The target is extracellular globin-4 from Oligochaeta, the earthworms and their relatives. The site is a largely helical surface where a hydrophobic pocket lies among polar and charged side chains.

Target sequence: ADDEDCCSYEDRREIRHIWDDVWSSSFTDRRVAIVRAVFDDLFKHYPTSKALFERVKIDEPESGEFKSHLVRVANGLDLLINLLDDTLVLQSHLGHLADQHIQRKGVTKEYFRGIGEAFARVLPQVLSCFNVDAWNRCFHRLVARIAKDLP

The starting design, a 68-residue minibinder: GLRKLMKDLVKLLKDVKDPTPEQVIKILEDNGYDLDKIRKKLEKNGYGPDQVYDFIQALSYKDAFFPQ

This is the structural model for those sequences.
């Protein structure tokens, strides 16, 4: 039997609970703050990745352009999490994301690993009872597909 | 619910190669989806009032984790 290195039914239940806490009805500002903290962590540990964000005005981090990028990342992740139980639809969407990212010069598997590490450091600081192992397994499933053919 | 809407929209777009947000909007409208109703459903599920276009951009596979 293979090791459970994919996002199991129980892991997906945990992820939905974790994400519902992040996505609470009160709002956009908390989600933006969490994603901002994730990218701050990424830039701290992988400073060369910051160059990839010039189009979204990373040097003006309070700008509408950068905030909109943070919103889009949060929305994109919400979309992926909502698809976790529908394997065919999820794989179709992940394939499109992979095709998009392979066209973006400078994006690497290492930077996707860095984002995963950033979430694992940030989320426990803002969530009670955070199940880091379940989060890592499910997030890894998502980003491994997206980053499959990246350098 | 929102999850069903998301699944239906991703299915609708699964064969559309490299769409722009404007192309996504047209496809949604041509298939009977009303952006104002989508906005309202998003707002019921924790999205802000200004997020419809950013949601459309996520559906178009643009500016995901890494924007460049």
């Amino acid at each position: 039997a293979d090791d459970e290195d994919c996002c199991s039914y129980e892991d997906r239940r945990e992820i939905r609970h974790i994400w519902d806490d992040v996505w609470s009805s009160s709002f956009t500002d908390r989600r933006v703050a969490i994603v901002r903290a994730v990218f701050d962590d990424l830039f701290k540990h992988y400073p060369t990745s910051k160059a990839l964000f010039e189009r979204v005005k990373i040097d003006e981090p309070e700008s509408g352009e950068f905030k909109s990028h943070l919103v889009r990342v949060a929305n994109g992740l919400d979309l992926l999490i909502n698809l976790l139980d529908d394997t065919l639809v999820l794989q179709s969407h992940l394939g499109h994301l992979a095709d998009q990212h392979i066209q973006r010069k400078g994006v690497t598997k290492e930077y996707f690993r860095g984002i995963g590490e950033a979430f694992a450091r940030v989320l426990p600081q803002v969530l009670s009872c955070f199940n880091v192992d379940a989060w890592n397994r499910c997030f890894h499933r998502l980003v491994a597909r997206i980053a499959k053919d990246l350098p | 619910g929102l999850r069903k809407l998301m699944k239906d929209l991703v299915k609708l777009l699964k064969d559309v190669k490299d769409p722009t947000p404007e192309q996504v909007i047209k496809i949604l409208e041509d298939n009977g989806y009303d952006l104002d109703k989508i906005r309202k459903k998003l707002e019921k599920n924790g999205y802000g009032p200004d997020q419809v276009y950013d949601f459309i951009q996520a559906l178009s596979y643009k500016d995901a984790f890494f924007p460049q």

All structures and binding outcomes here were computed, and none was measured. Each step mutated the binder and was compared with the incumbent, the best design up to that point.

## Step 1: positions 3 and 47

This step changed R to L at position 3 and Y to M at position 47. R3, in the binder's first helix, lay against target N82, near the like charge of target R16. Y47, in a loop, rested on target W23 and N75 and hydrogen-bonded to D78.

The sequence containing both mutations was predicted to bind far more loosely, and could not be placed reliably on the target. Methionine lacks tyrosine's ring and hydroxyl, which may have mattered, but either mutation could be responsible.

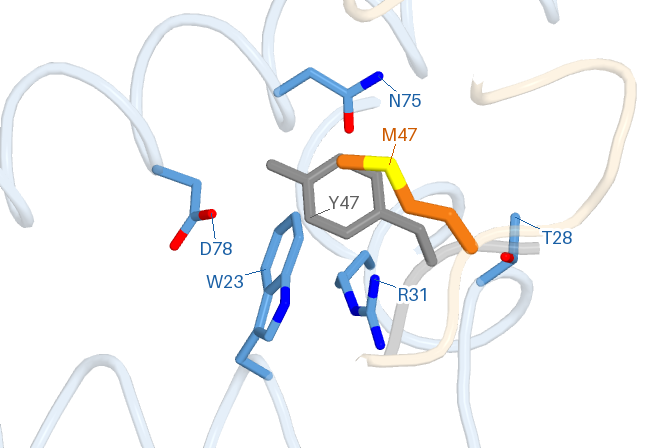
Y47M, laid onto the earlier design's pose, near target W23, N75 and D78, with the old side chain gray, the new one orange and target residues blue. Dashes in these pictures mark polar contacts in a single prediction; a bond that most other predictions lack is treated as absent in the text.

## Step 2: positions 59 and 64

Next came L to V at position 59 and A to P at position 64. L59, in the fourth helix, only grazed target L79, while A64, in the tail beyond it, sat against target L97.

Predicted affinity fell sharply, and no dependable binding geometry emerged. Proline might have constrained the tail, or valine might have unsettled the helix.

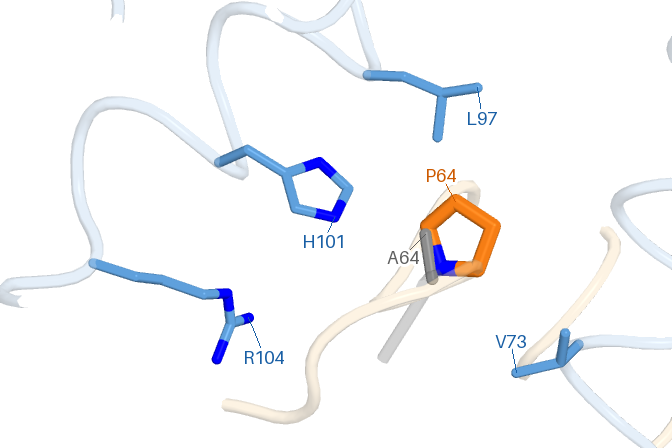
A64P near target V73, L97, H101 and R104.

## Step 3: positions 54 and 66

The mutations were D to I at position 54 and F to T at position 66. D54, in the fourth helix, touched target V71 and formed a salt bridge with R72. F66, in the tail, filled the pocket lined by target L42, L52, F53, H101, V107, Y111, F112 and I115.

This variant was a far weaker predicted binder, with an uncertain placement. Removing both a salt bridge and a buried ring offered two plausible causes.

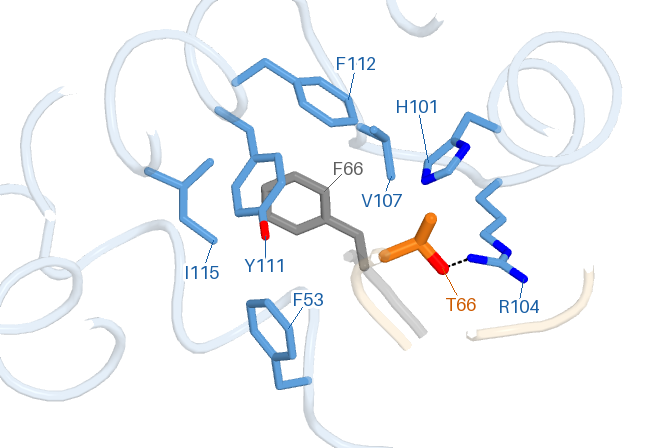
F66T among target F53, H101, V107, Y111, F112 and I115.

## Step 4: positions 3 and 65

Here R became H at position 3, beside target N82, and F became I at position 65. F65 had reached target F112, I115, F139 and I146, with its backbone hydrogen-bonded to H69.

After these mutations, the modelled binder held on more loosely than the incumbent. H3 still met target N82. I65 kept the backbone bond and found target F39, but lost F139 and I146. The smaller side chain may have underfilled the pocket, though its effect was not isolated.

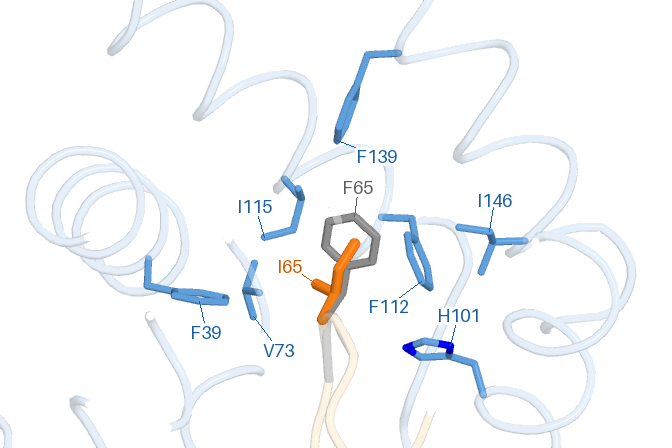
F65I among target F39, F112, I115, F139 and I146.

## Step 5: positions 7 and 18

This step paired K to Y at position 7 with D to E at position 18. K7, in the first helix, touched target V89 and made a salt bridge with D86. D18, in the following loop, hydrogen-bonded to target Q100.

The resulting sequence was expected to bind more loosely. Y7 leaned on target L83 instead, and E18 switched to target Q103. Losing the charge pair was a plausible cost, though the rerouted hydrogen bond could also have contributed.

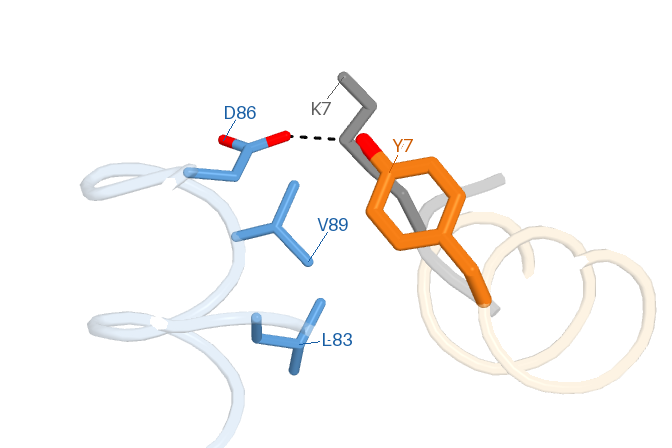
K7Y near target L83, D86 and V89.

## Step 6: positions 10 and 47

The changes were V to L at position 10 and Y to W at position 47. V10, in the first helix, nestled against target L79, V89 and H93. Y47 lay by target W23, N75 and D78.

Computed affinity worsened. L10 kept only target L79, W47 kept only target N75, and binder D54 and Q57 no longer rested against target R72. Both replacements were larger yet touched less, suggesting that extra bulk disturbed the fit.

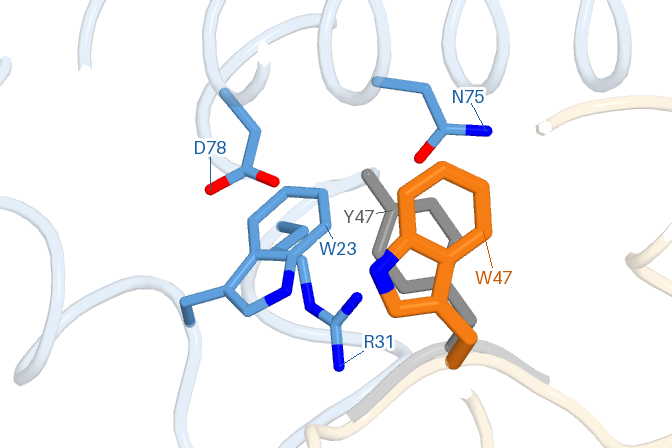
Y47W near target W23, R31, N75 and D78.

## Step 7: position 45

The sole mutation was N to D at position 45, in the third helix, where a backbone hydrogen bond linked it to target W23.

The D45 variant was a weaker predicted binder than the incumbent. That bond moved to target T28. Binder R3 gained salt bridges to target D20 and D78, but the first helix lost contacts with target N82, D86 and H96. The added charge may have nudged the binder into a poorer register.

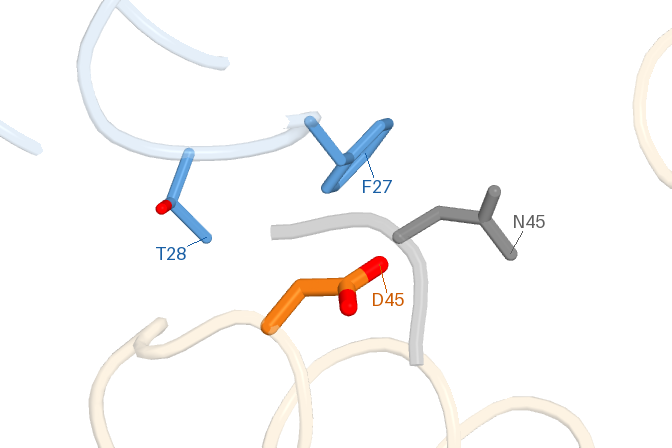
N45D near target F27 and T28, with the old binder laid onto the new pose.

## Step 8: positions 7 and 66

This step changed K to I at position 7, the partner of target D86, and F to L at position 66, inside the pocket.

With both in place, the binder was predicted to hold on more loosely. Its pose shifted, and I7 met target L79 and L83, with no salt bridge. L66 kept target F53, V107, F112 and I115 but lost others, including L52 and Y111. Hydrophobic character alone may not have replaced the ring, although position 7 clouded the comparison.

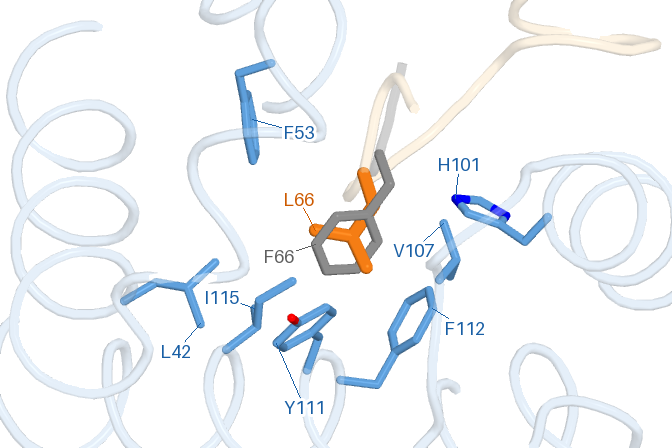
L66 in place of F66, among target L42, F53, V107, Y111, F112 and I115.

## Step 9: position 16

The mutation was V to L at position 16, a loop residue that just brushed target H96.

The sequence containing L16 bound with about the same predicted tightness, and the incumbent stayed. Leucine was equally distant from the target, so its extra carbon probably had little to act on.

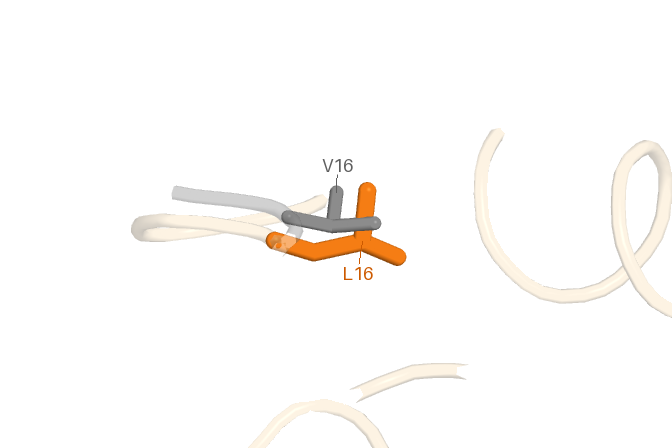
V16L, with no target residue close enough to be drawn.

## Step 10: position 14

This step changed K to A at position 14, where the first helix made a backbone hydrogen bond with target H96.

Predicted affinity was roughly maintained, and the mutation was not kept. A14 made the same bond, which evidently did not need the lysine side chain.

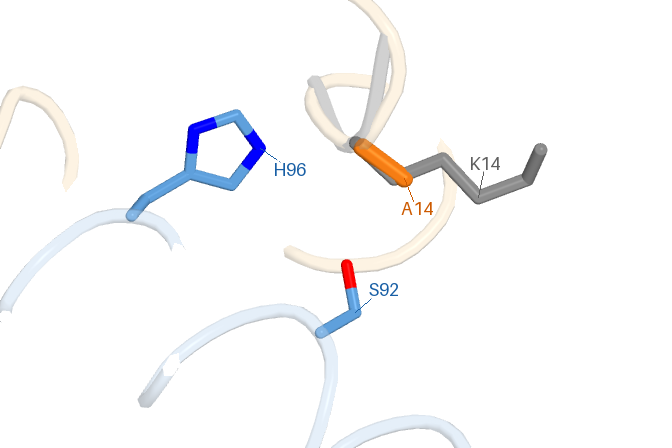
K14A near target S92 and H96.

## Step 11: position 66

Here the only mutation was F to N at position 66, the ring enclosed by target F53, Y111, F112 and their neighbors.

The N66 variant was a weaker binder in the prediction. Asparagine touched only target H101 and R104, and contacts along the binder's first helix rearranged too. This isolated the cost of replacing F66: a small polar amide seemed a poor match for the greasy pocket.

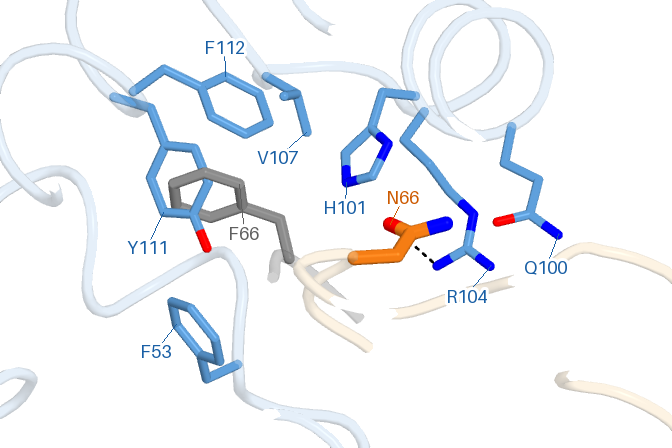
F66N near target F53, H101, R104, Y111 and F112.

## Step 12: positions 13 and 66

This step combined L to M at position 13 with F to P at position 66. L13, in the first helix, skimmed target H96, while F66 occupied the pocket.

Afterward, the modelled binder held on more loosely. M13 made no lasting contact, and P66 moved to target H69 and V73. Binder F65 also lost its bond to target H69 and its contact with F139. Proline probably reshaped the tail as well as removing the ring.

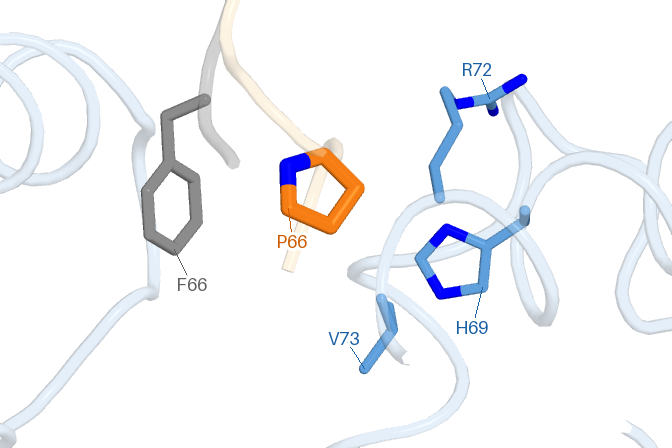
F66P near target H69, R72 and V73, with the old binder laid onto the new pose.

## Step 13: positions 54 and 64

The mutations were D to Y at position 54 and A to S at position 64. D54 touched target V71 and paired with R72, and A64 rested on target L97.

The sequence containing both was predicted to bind more tightly and became the incumbent. Y54 gave up the salt bridge but lay across target S68, V71 and R72, hydrogen-bonding to S68. S64 made only glancing contacts. Tyrosine's broad face and hydroxyl offered the more visible explanation, but neither mutation was tested alone.

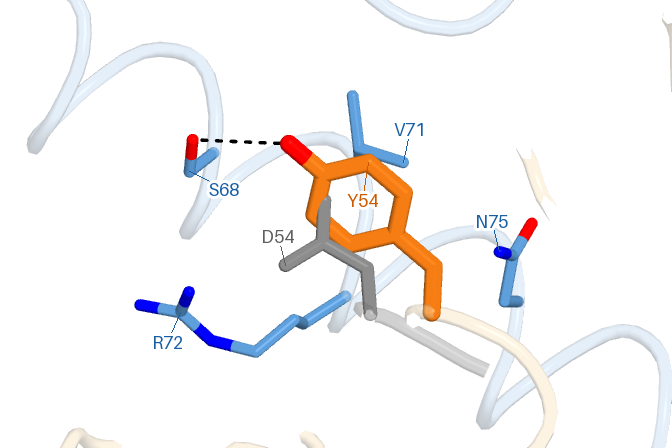
D54Y beside target S68, V71, R72 and N75.

## Step 14: position 51

Next was Q to E at position 51, in the fourth helix. In the new incumbent, Q51 was only lightly in touch with target T28, R31 and N75.

Computed affinity improved, and E51 was carried forward. It formed a salt bridge with target R31 and settled against T28 and V71. Glutamate is nearly the same shape as glutamine, so the complementary charge was the likely benefit.

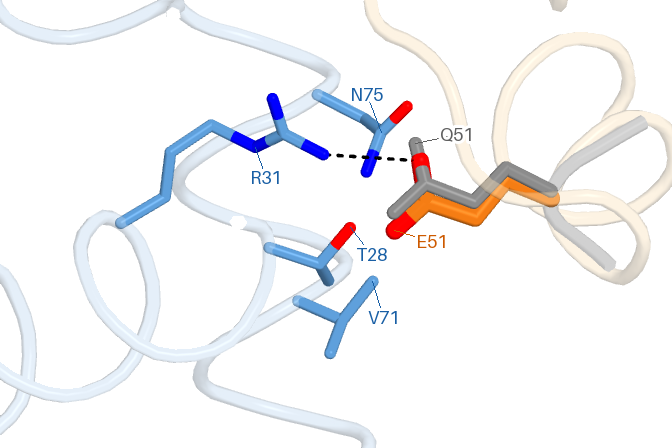
Q51E near target T28, R31, V71 and N75.

## Step 15: position 54

This step changed Y to W at position 54, where tyrosine covered target S68, V71 and R72 and hydrogen-bonded to S68.

The W54 variant was a far weaker predicted binder than the incumbent. It retained only target V71. Being aromatic was apparently not enough: the spot seemed to suit tyrosine's particular shape and hydroxyl.

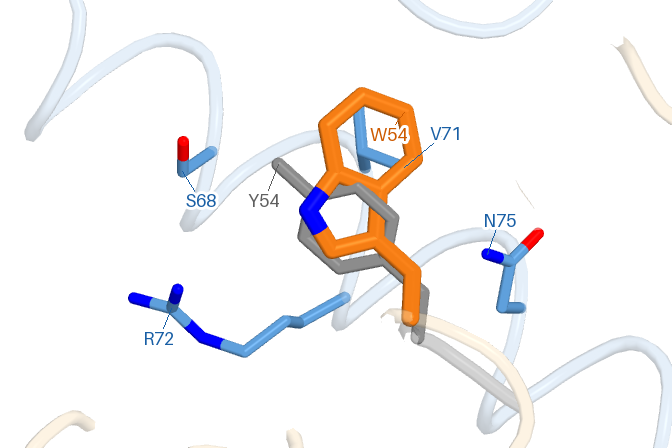
Y54W beside target S68, V71, R72 and N75.

## Step 16: positions 58 and 68

The mutations were A to V at position 58 and Q to N at position 68. A58, in the fourth helix, fell just short of firm contact with target N75, G76, L79 and H93. Q68, at the tail's tip, by now hydrogen-bonded to target Q100 and touched R104.

After this pair, the binder was expected to hold on more tightly, and it became the incumbent. V58 fitted against target R72, N75, G76 and L79, while N68 largely withdrew. Valine plausibly filled the space over the target's glycine, though the credit could not be divided.

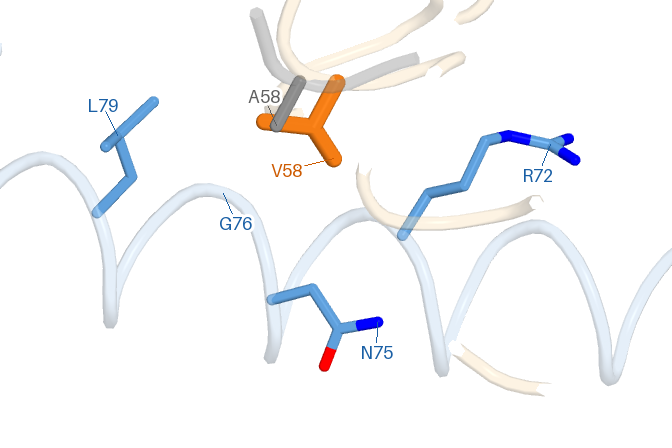
A58V near target R72, N75, G76 and L79.

## Step 17: positions 13 and 66

This step changed L to I at position 13, at the fringe of target H96, and F to K at position 66, still seated in the pocket.

The sequence containing both was predicted to bind far more loosely. I13 had no consistent partner. K66 left the hydrophobic lining, hydrogen-bonded to target Q100 and sat near the like charge of R104. The missing ring and the repulsion were the likeliest causes.

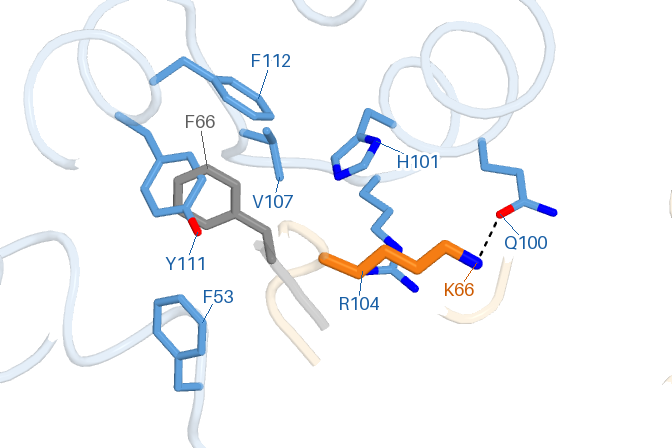
F66K near target F53, Q100, H101, R104 and F112.

## What the predictions favor

The best design came from step 16 and carried E51, Y54, V58, S64 and N68. It was predicted to bind far better than the start, with a confidently modelled interface.

Final sequence: GLRKLMKDLVKLLKDVKDPTPEQVIKILEDNGYDLDKIRKKLEKNGYGPDEVYYFIQVLSYKDSFFPN

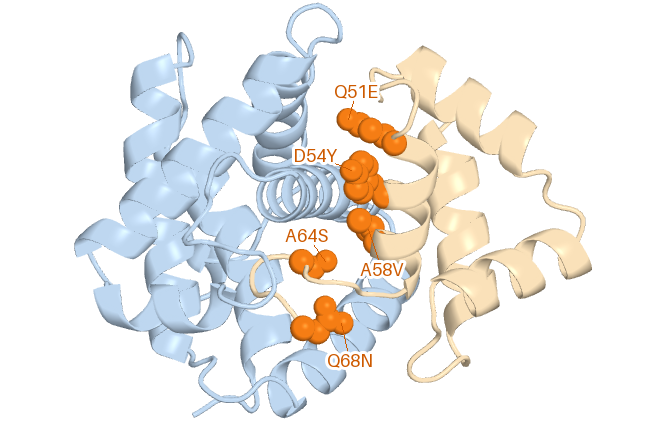
The final complex, with the target pale blue, the binder pale orange and side chains that differ from the start as orange spheres.

The predictions favor phenylalanines at binder positions 65 and 66, filling the target's pocket around F53, F112 and I115. Every variant replacing either fared worse, although only N66 was tested alone.

Along the fourth helix, they favor an acid at position 51 facing target R31, a tyrosine at 54 reaching target S68, and a compact hydrophobic residue at 58 over target G76. Support was direct for E51 and for tyrosine over tryptophan, while V58 arrived with a second mutation.

Paired mutations more tentatively support keeping binder K7 opposite target D86, V10 against target L79, V89 and H93, and Y47 beside target W23 and D78. Binder positions 14 and 16 tolerated the substitutions tried.

The things to avoid are smaller, polar or charged residues in the pocket, tryptophan at binder position 54, aspartate at 45 and, less certainly, proline at 64 or 66.